Client: My target is a DUF1232 domain-containing protein from Leptospira. The site is a largely hydrophobic helical surface bordered by loops.

Target sequence: MNLIEKVKEEFWPKLKTVVSKIPFTEDLIALYYSMMDPETPFRTKLIIAGALIYFISPLDAIPDFIPGAGFLDDAGVIAAVLASVQSAIREEHRIKAREFLEKK

Starting minibinder: QLEWILSALALIGVAAYLEFDDDEDDDDLDELLEIVDEAEEGYVRNNPNPAAVRAFRRLARKLRRKIRRRLQ

Folding the sequences together gives this model.
């Protein structure tokens, strides 16, 4: 199983458990679609993958070098990721994220 | 502000890539080494917590060894 397949399998079930609890759901879904896009630069994909793995992982599995292991702190982490990689998030990724949320 | 968080996420991304991806070429491996070096530099420069820095550097060394073995 490669990294993309792991994220595909685990992202959506985790998202469903927290969708009503977090204000950055559209942004998370847009990051997911950016990671899946072959045109996204490799270095950018790794940063996004790190963020999605952080999101998917149980809080007690998060490495000690990342302090602040709550969902409120997670909003700050996601904001930092978006500020860093926002140019790699294409309009089509955001459209797909909104379409997913409208079907739910 | 939050530059060390991005360094930490990049390192997590490298670790996940190495754990789950078996089909990397030498160009990918060289780029991973550059990413690990840049992440360590940014983390050490921006995070004041010495225990966190030691944990980060320990993981970075492990990941470099894994990458270099695959380059052989």
């Amino acid at each position: 199983m490669n990294l993309i397949e792991k994220v595909k399998e685990e992202f959506w079930p985790k998202l469903k458990t927290v969708v009503s609890k977090i204000p950055f759901t559209e942004d998370l879904i847009a990051l997911y679609y950016s990671m899946m896009d072959p045109e996204t630069p490799f270095r950018t994909k790794l940063i996004i993958a790190g963020a999605l793995i952080y999101f998917i992982s149980p809080l007690d599995a998060i490495p000690d070098f990342i302090p602040g292991a709550g969902f409120l702190d997670d909003a700050g982490v996601i904001a930092a990721v978006l500020a860093s990689v926002q140019s790699a998030i294409r309009e089509e990724h955001r459209i797909k994220a909104r379409e997913f949320l409208e079907k739910k | 502000q939050l530059e060390w968080i991005l360094s930490a996420l990049a390192l997590i991304g490298v670790a996940a890539y190495l754990e789950f991806d078996d089909d990397e070429d030498d160009d990918d491996l060289d780029e991973l080494l550059e990413i690990v070096d840049e992440a360590e530099e940014g983390y050490v420069r921006n995070n004041p917590n010495p225990a966190a820095v030691r944990a980060f550097r320990r993981l970075a060394r492990k990941l470099r060894r894994k990458i270099r073995r695959r380059l052989q």

Consultant: All structures and binding effects here come from computational prediction, not from laboratory measurement. Each candidate is compared with the parent, the best design so far, and replaces it only if predicted binding is stronger.

Client: What about A16R/E31D? A16 grazes target L3 and I53, and E31 rests on target F42.

Consultant: Predicted binding is weaker. R16 meets target I53 and hydrogen-bonds to the target's D60 backbone, while D31 keeps F42. Binder W4, A8 and L9 lose contacts, suggesting that accommodating arginine disturbs the first helix.

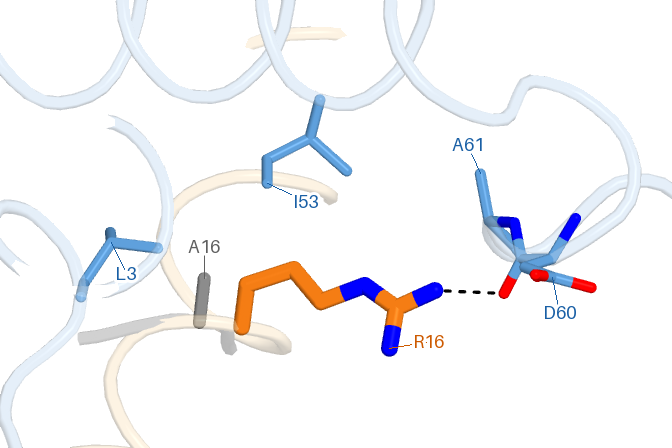
A16R near target L3, I53 and D60, with the old side chain gray, the new orange and target residues blue. Each close-up shows one of several predicted models, with close polar atoms joined by dashes; the text goes by what most predictions agree on, which may be fewer bonds.

Client: And F20L/A52Q? F20 lies against target N2, L3 and K6, and A52 brushes target F65.

Consultant: The pair is predicted to be neutral. L20 finds target I4, and Q52 reaches target P67 and G68. Binder Y43 loses its hydrogen bond to F65, perhaps offsetting those gains.

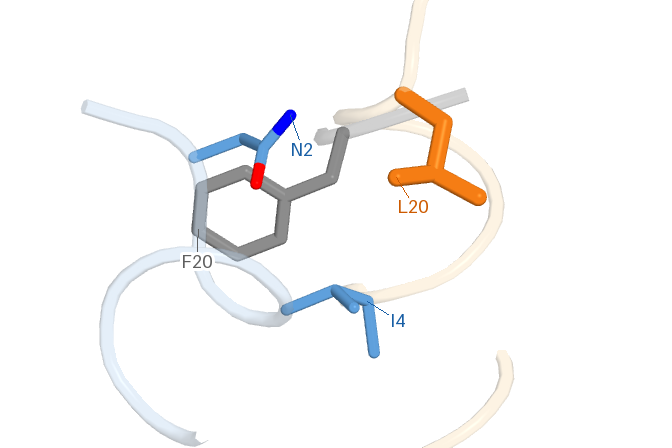
F20L near target N2 and I4, with the parent overlaid on the new pose.

Client: What does I12V/Y17R do? I12 contacts target G50, I53, P63 and F65; Y17 contacts target L3, F42 and L46.

Consultant: Predicted binding is about the same. V12 gives up only P63 and R17 only L3, so enough packing probably survives.

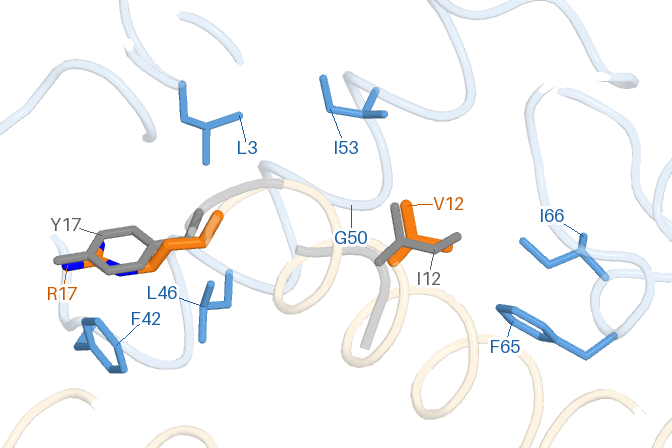
I12V/Y17R among target F42, L46, G50, I53 and F65.

Client: Consider G13T/A16W. G13 has slight contact with target L46 and G50, as A16 does with target L3 and I53.

Consultant: Predicted binding is much weaker. T13 presses on target L46 and G50, and W16 on G50 and I53, both of which binder I12 loses. The added bulk seems to crowd out existing packing.

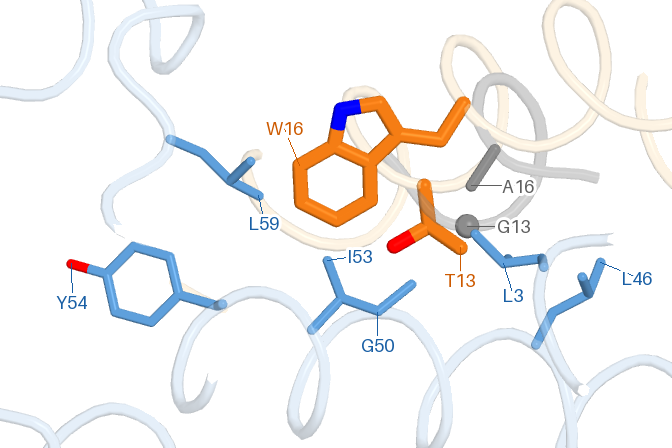
G13T/A16W facing target L46, G50 and I53.

Client: How about I12L/D28L? I12 sits against target G50, I53, P63 and F65, while D28, in the second helix, skims target F42.

Consultant: Predicted binding is stronger, making this the parent. L12 trades target F65 for Y54, and L28 settles against F42. Leucine plausibly suits that aromatic ring better than a carboxylate, though either change could be responsible.

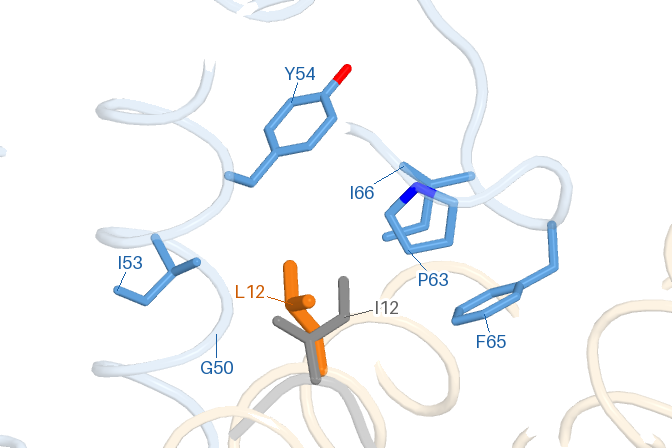
I12L among target G50, I53, Y54, P63 and F65.

Client: And I5M/L32N? I5 touches target V77, and L32 touches target F42.

Consultant: This is predicted to be deleterious. M5 adds target P67 and L72, and N32 still meets F42. A polar amide beside that ring may cost more than methionine's reach provides.

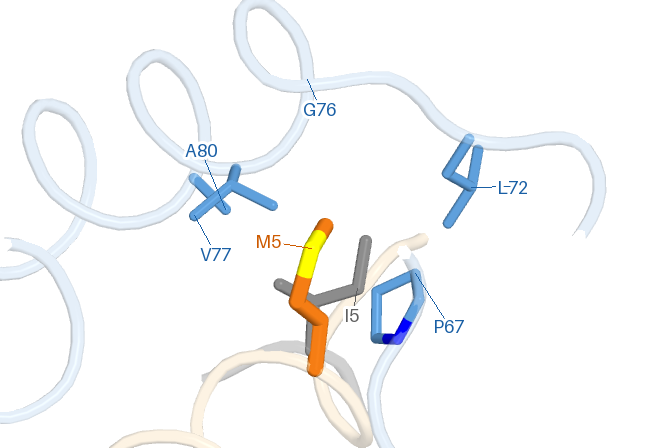
I5M near target P67, L72 and V77.

Client: What of D21N/E38H? Loop residue D21 contacts target N2 and hydrogen-bonds to the target's L3 backbone; E38 forms a salt bridge with target R43.

Consultant: Binding is predicted to weaken. N21 keeps N2 without the hydrogen bond, and H38 hardly reaches R43. Losing either polar interaction could explain it.

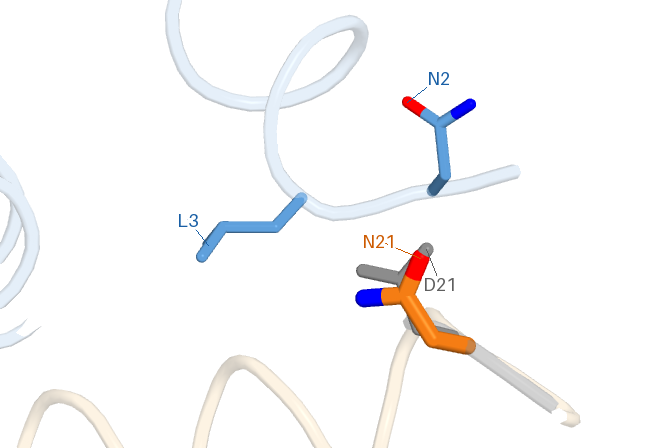
D21N beside target N2 and L3.

Client: Take V14L/Y43W. V14 grazes target L46, while Y43 lies on target F65 and hydrogen-bonds to its backbone.

Consultant: Predicted binding is far weaker. L14 remains peripheral, and W43 has no lasting target contact. Tryptophan probably cannot reproduce tyrosine's combination of ring packing and a well-placed hydroxyl.

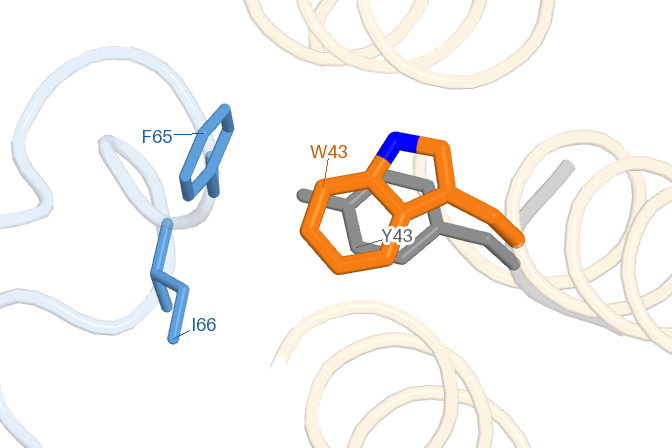
Y43W near target F65 and I66.

Client: What about L6P/L9M? In the first helix, L6 contacts target A80 and S84, and L9 contacts target A51 and Y54.

Consultant: The pair is predicted to be beneficial and joins the parent. P6 retains S84, while M9 keeps leucine's partners and adds target I47 and G50. Flexible methionine may fit this surface better, and proline is often tolerated near a helix's start, but neither change is isolated.

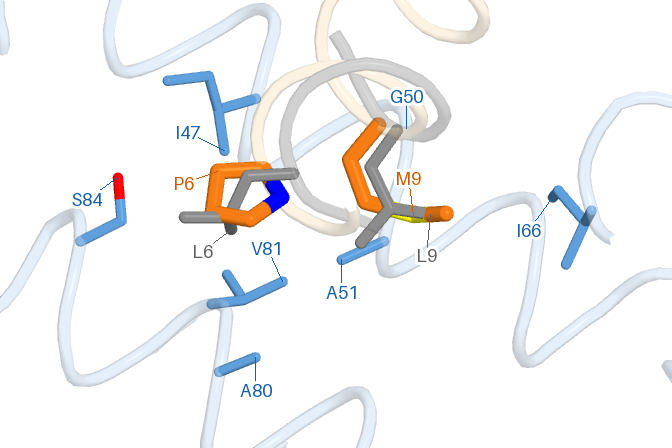
L6P/L9M facing target I47, G50, A51, A80 and S84.

Client: And A16E/D21N? A16 brushes target L3 and I53; D21 holds target N2 and the L3 backbone.

Consultant: Predicted binding hardly moves. E16 meets I53, and N21 loses the hydrogen bond. Unless E16 compensates, that bond looks dispensable, pointing toward E38H in the earlier loss.

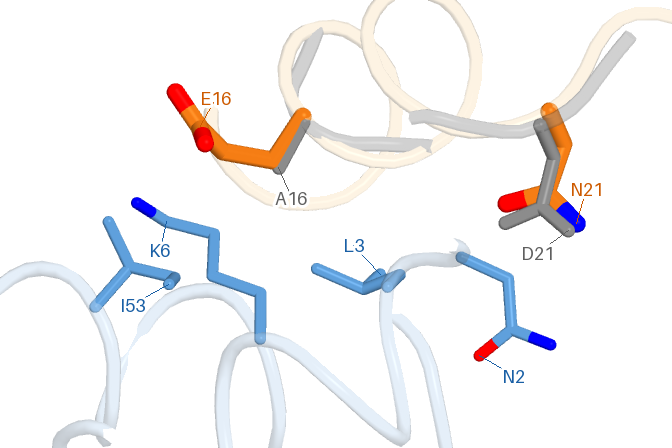
A16E/D21N near target N2, L3 and I53.

Client: How does I5D/F20Y fare? I5 rests on target V77 and A80, and F20 on target N2, L3 and K6.

Consultant: It is predicted to be strongly deleterious, and the pose shifts. D5 has no stable contact, while Y20 reaches target I53 and hydrogen-bonds to the target's A61 backbone. A charge facing a hydrophobic patch, tyrosine's new attachment, or both may displace the binder.

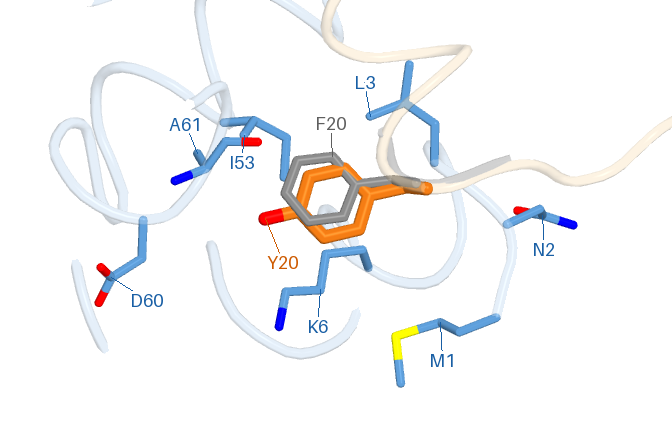
F20Y near target L3, K6, I53 and A61, with the parent overlaid on the new pose.

Client: Consider M9A/Y43L. M9 covers target I47, G50, A51 and Y54; Y43 grips target F65.

Consultant: Predicted binding is weaker. A9 keeps only I47 and G50, and L43 lets go of the target. Both replacements are probably too short to supply the original interactions.

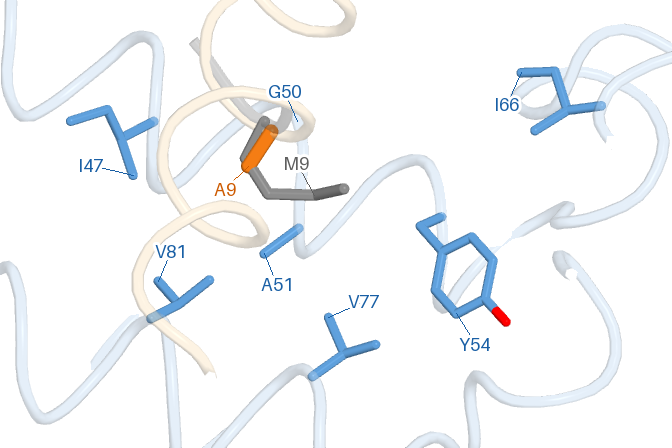
M9A facing target I47, G50, A51 and Y54.

Client: And M9I/E38D? M9 covers that same patch, and E38 pairs with target R43.

Consultant: The predicted effect is deleterious, although I9 adds target V77 and V81 and D38 keeps the salt bridge. These contacts do not explain it; losses at binder L2, W4 and I35 might.

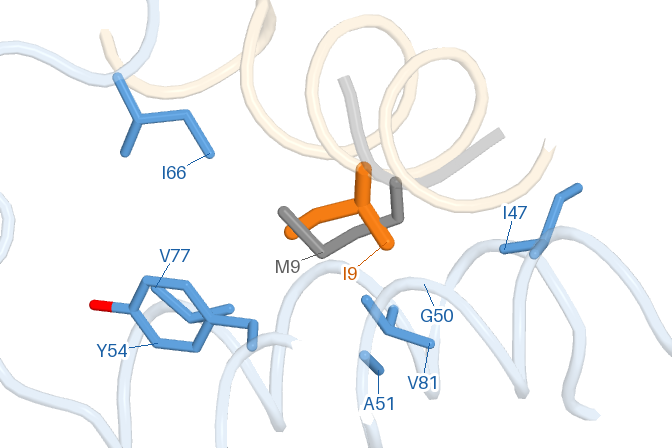
M9I among target I47, Y54, V77 and V81.

Client: What about L2A/E31L? L2 touches target G76; E31 contacts target F42 and forms a salt bridge with target R43.

Consultant: This candidate is predicted to be neutral. A2 merely skims target A80, and L31 keeps F42 without the bridge. Other binder acids may satisfy R43.

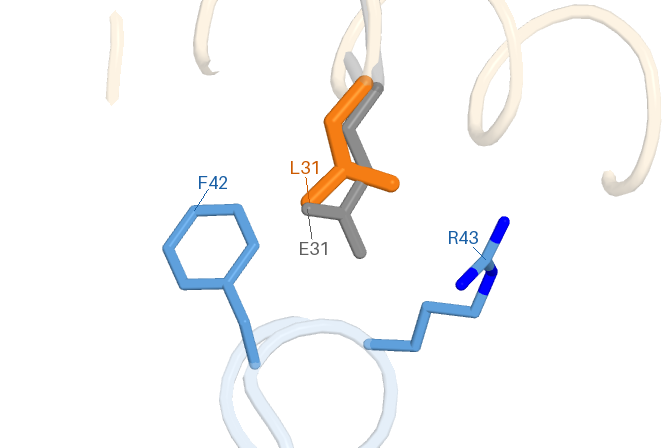
E31L beside target F42 and R43.

Client: And L12K/D21L? L12 contacts target G50, I53 and Y54; D21 holds target N2 and the L3 backbone.

Consultant: Predicted binding is essentially unchanged. K12 keeps those partners and adds target I66, while L21 disengages. Lysine's long hydrocarbon stem probably substitutes for leucine.

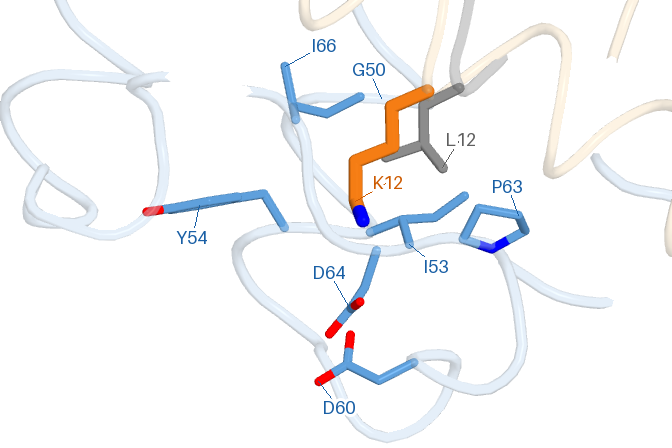
L12K among target G50, I53, Y54 and I66.

Client: Take M9W/Y17M. M9 lies on target I47, G50, A51 and Y54, and Y17 on target L3, F42 and L46.

Consultant: Binding is predicted to be much weaker. W9 adds target I66, V77 and V81, and M17 swaps target L3 for M1. Binder I5 loses V77 and L12 loses target I53, so the large ring may displace its neighbours.

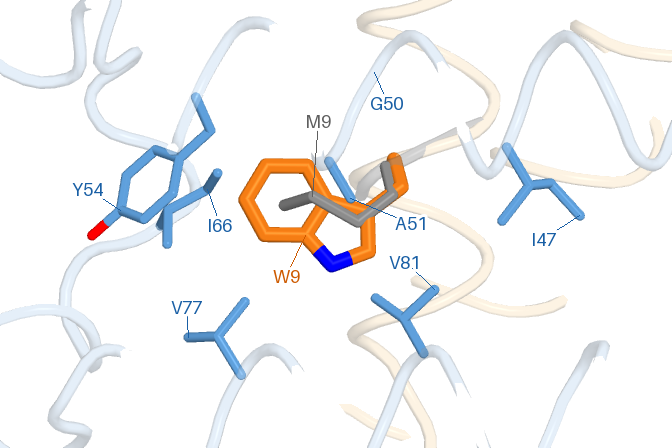
M9W among target I47, Y54, I66, V77 and V81.

Client: Which design is best overall?

Consultant: The one carrying L6P/L9M/I12L/D28L, with a confidently modelled interface and far stronger predicted binding than the start.

Final sequence: QLEWIPSAMALLGVAAYLEFDDDEDDDLLDELLEIVDEAEEGYVRNNPNPAAVRAFRRLARKLRRKIRRRLQ

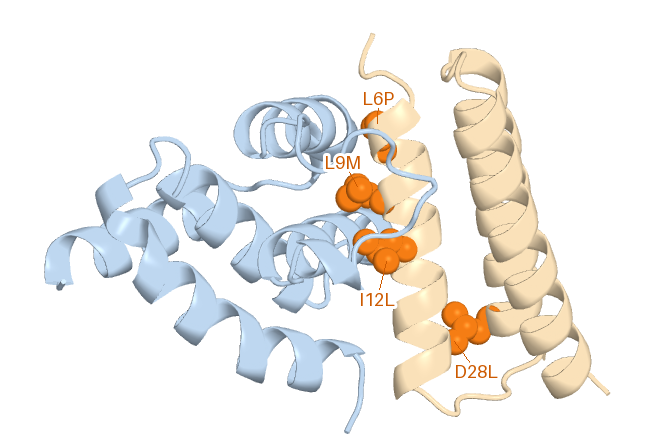
The final complex, with the target pale blue, the binder pale orange and side chains changed from the start as orange spheres.

Client: So what does this target want from a binder?

Consultant: Because changes come in pairs, individual preferences are inferences. The predictions favor a closely fitting, hydrophobic first helix: I5 against target V77 and A80, and flexible M9 across target I47, G50, A51 and Y54. Binder position 12 needs a hydrocarbon surface but tolerates several shapes.

In the second helix, they favor nonpolar L28, L32 and I35 around target F42, glutamate at 38 opposite target R43, and tyrosine at 43 for packing and hydrogen bonding with target F65. Binder positions 2, 21 and 31 look more forgiving.

They disfavor aspartate at binder position 5, asparagine at 32, replacing Y43, a tiny or beta-branched residue at 9, and great bulk at 9 or 16. Extra contacts seem of little use when they cost the neighbours their fit.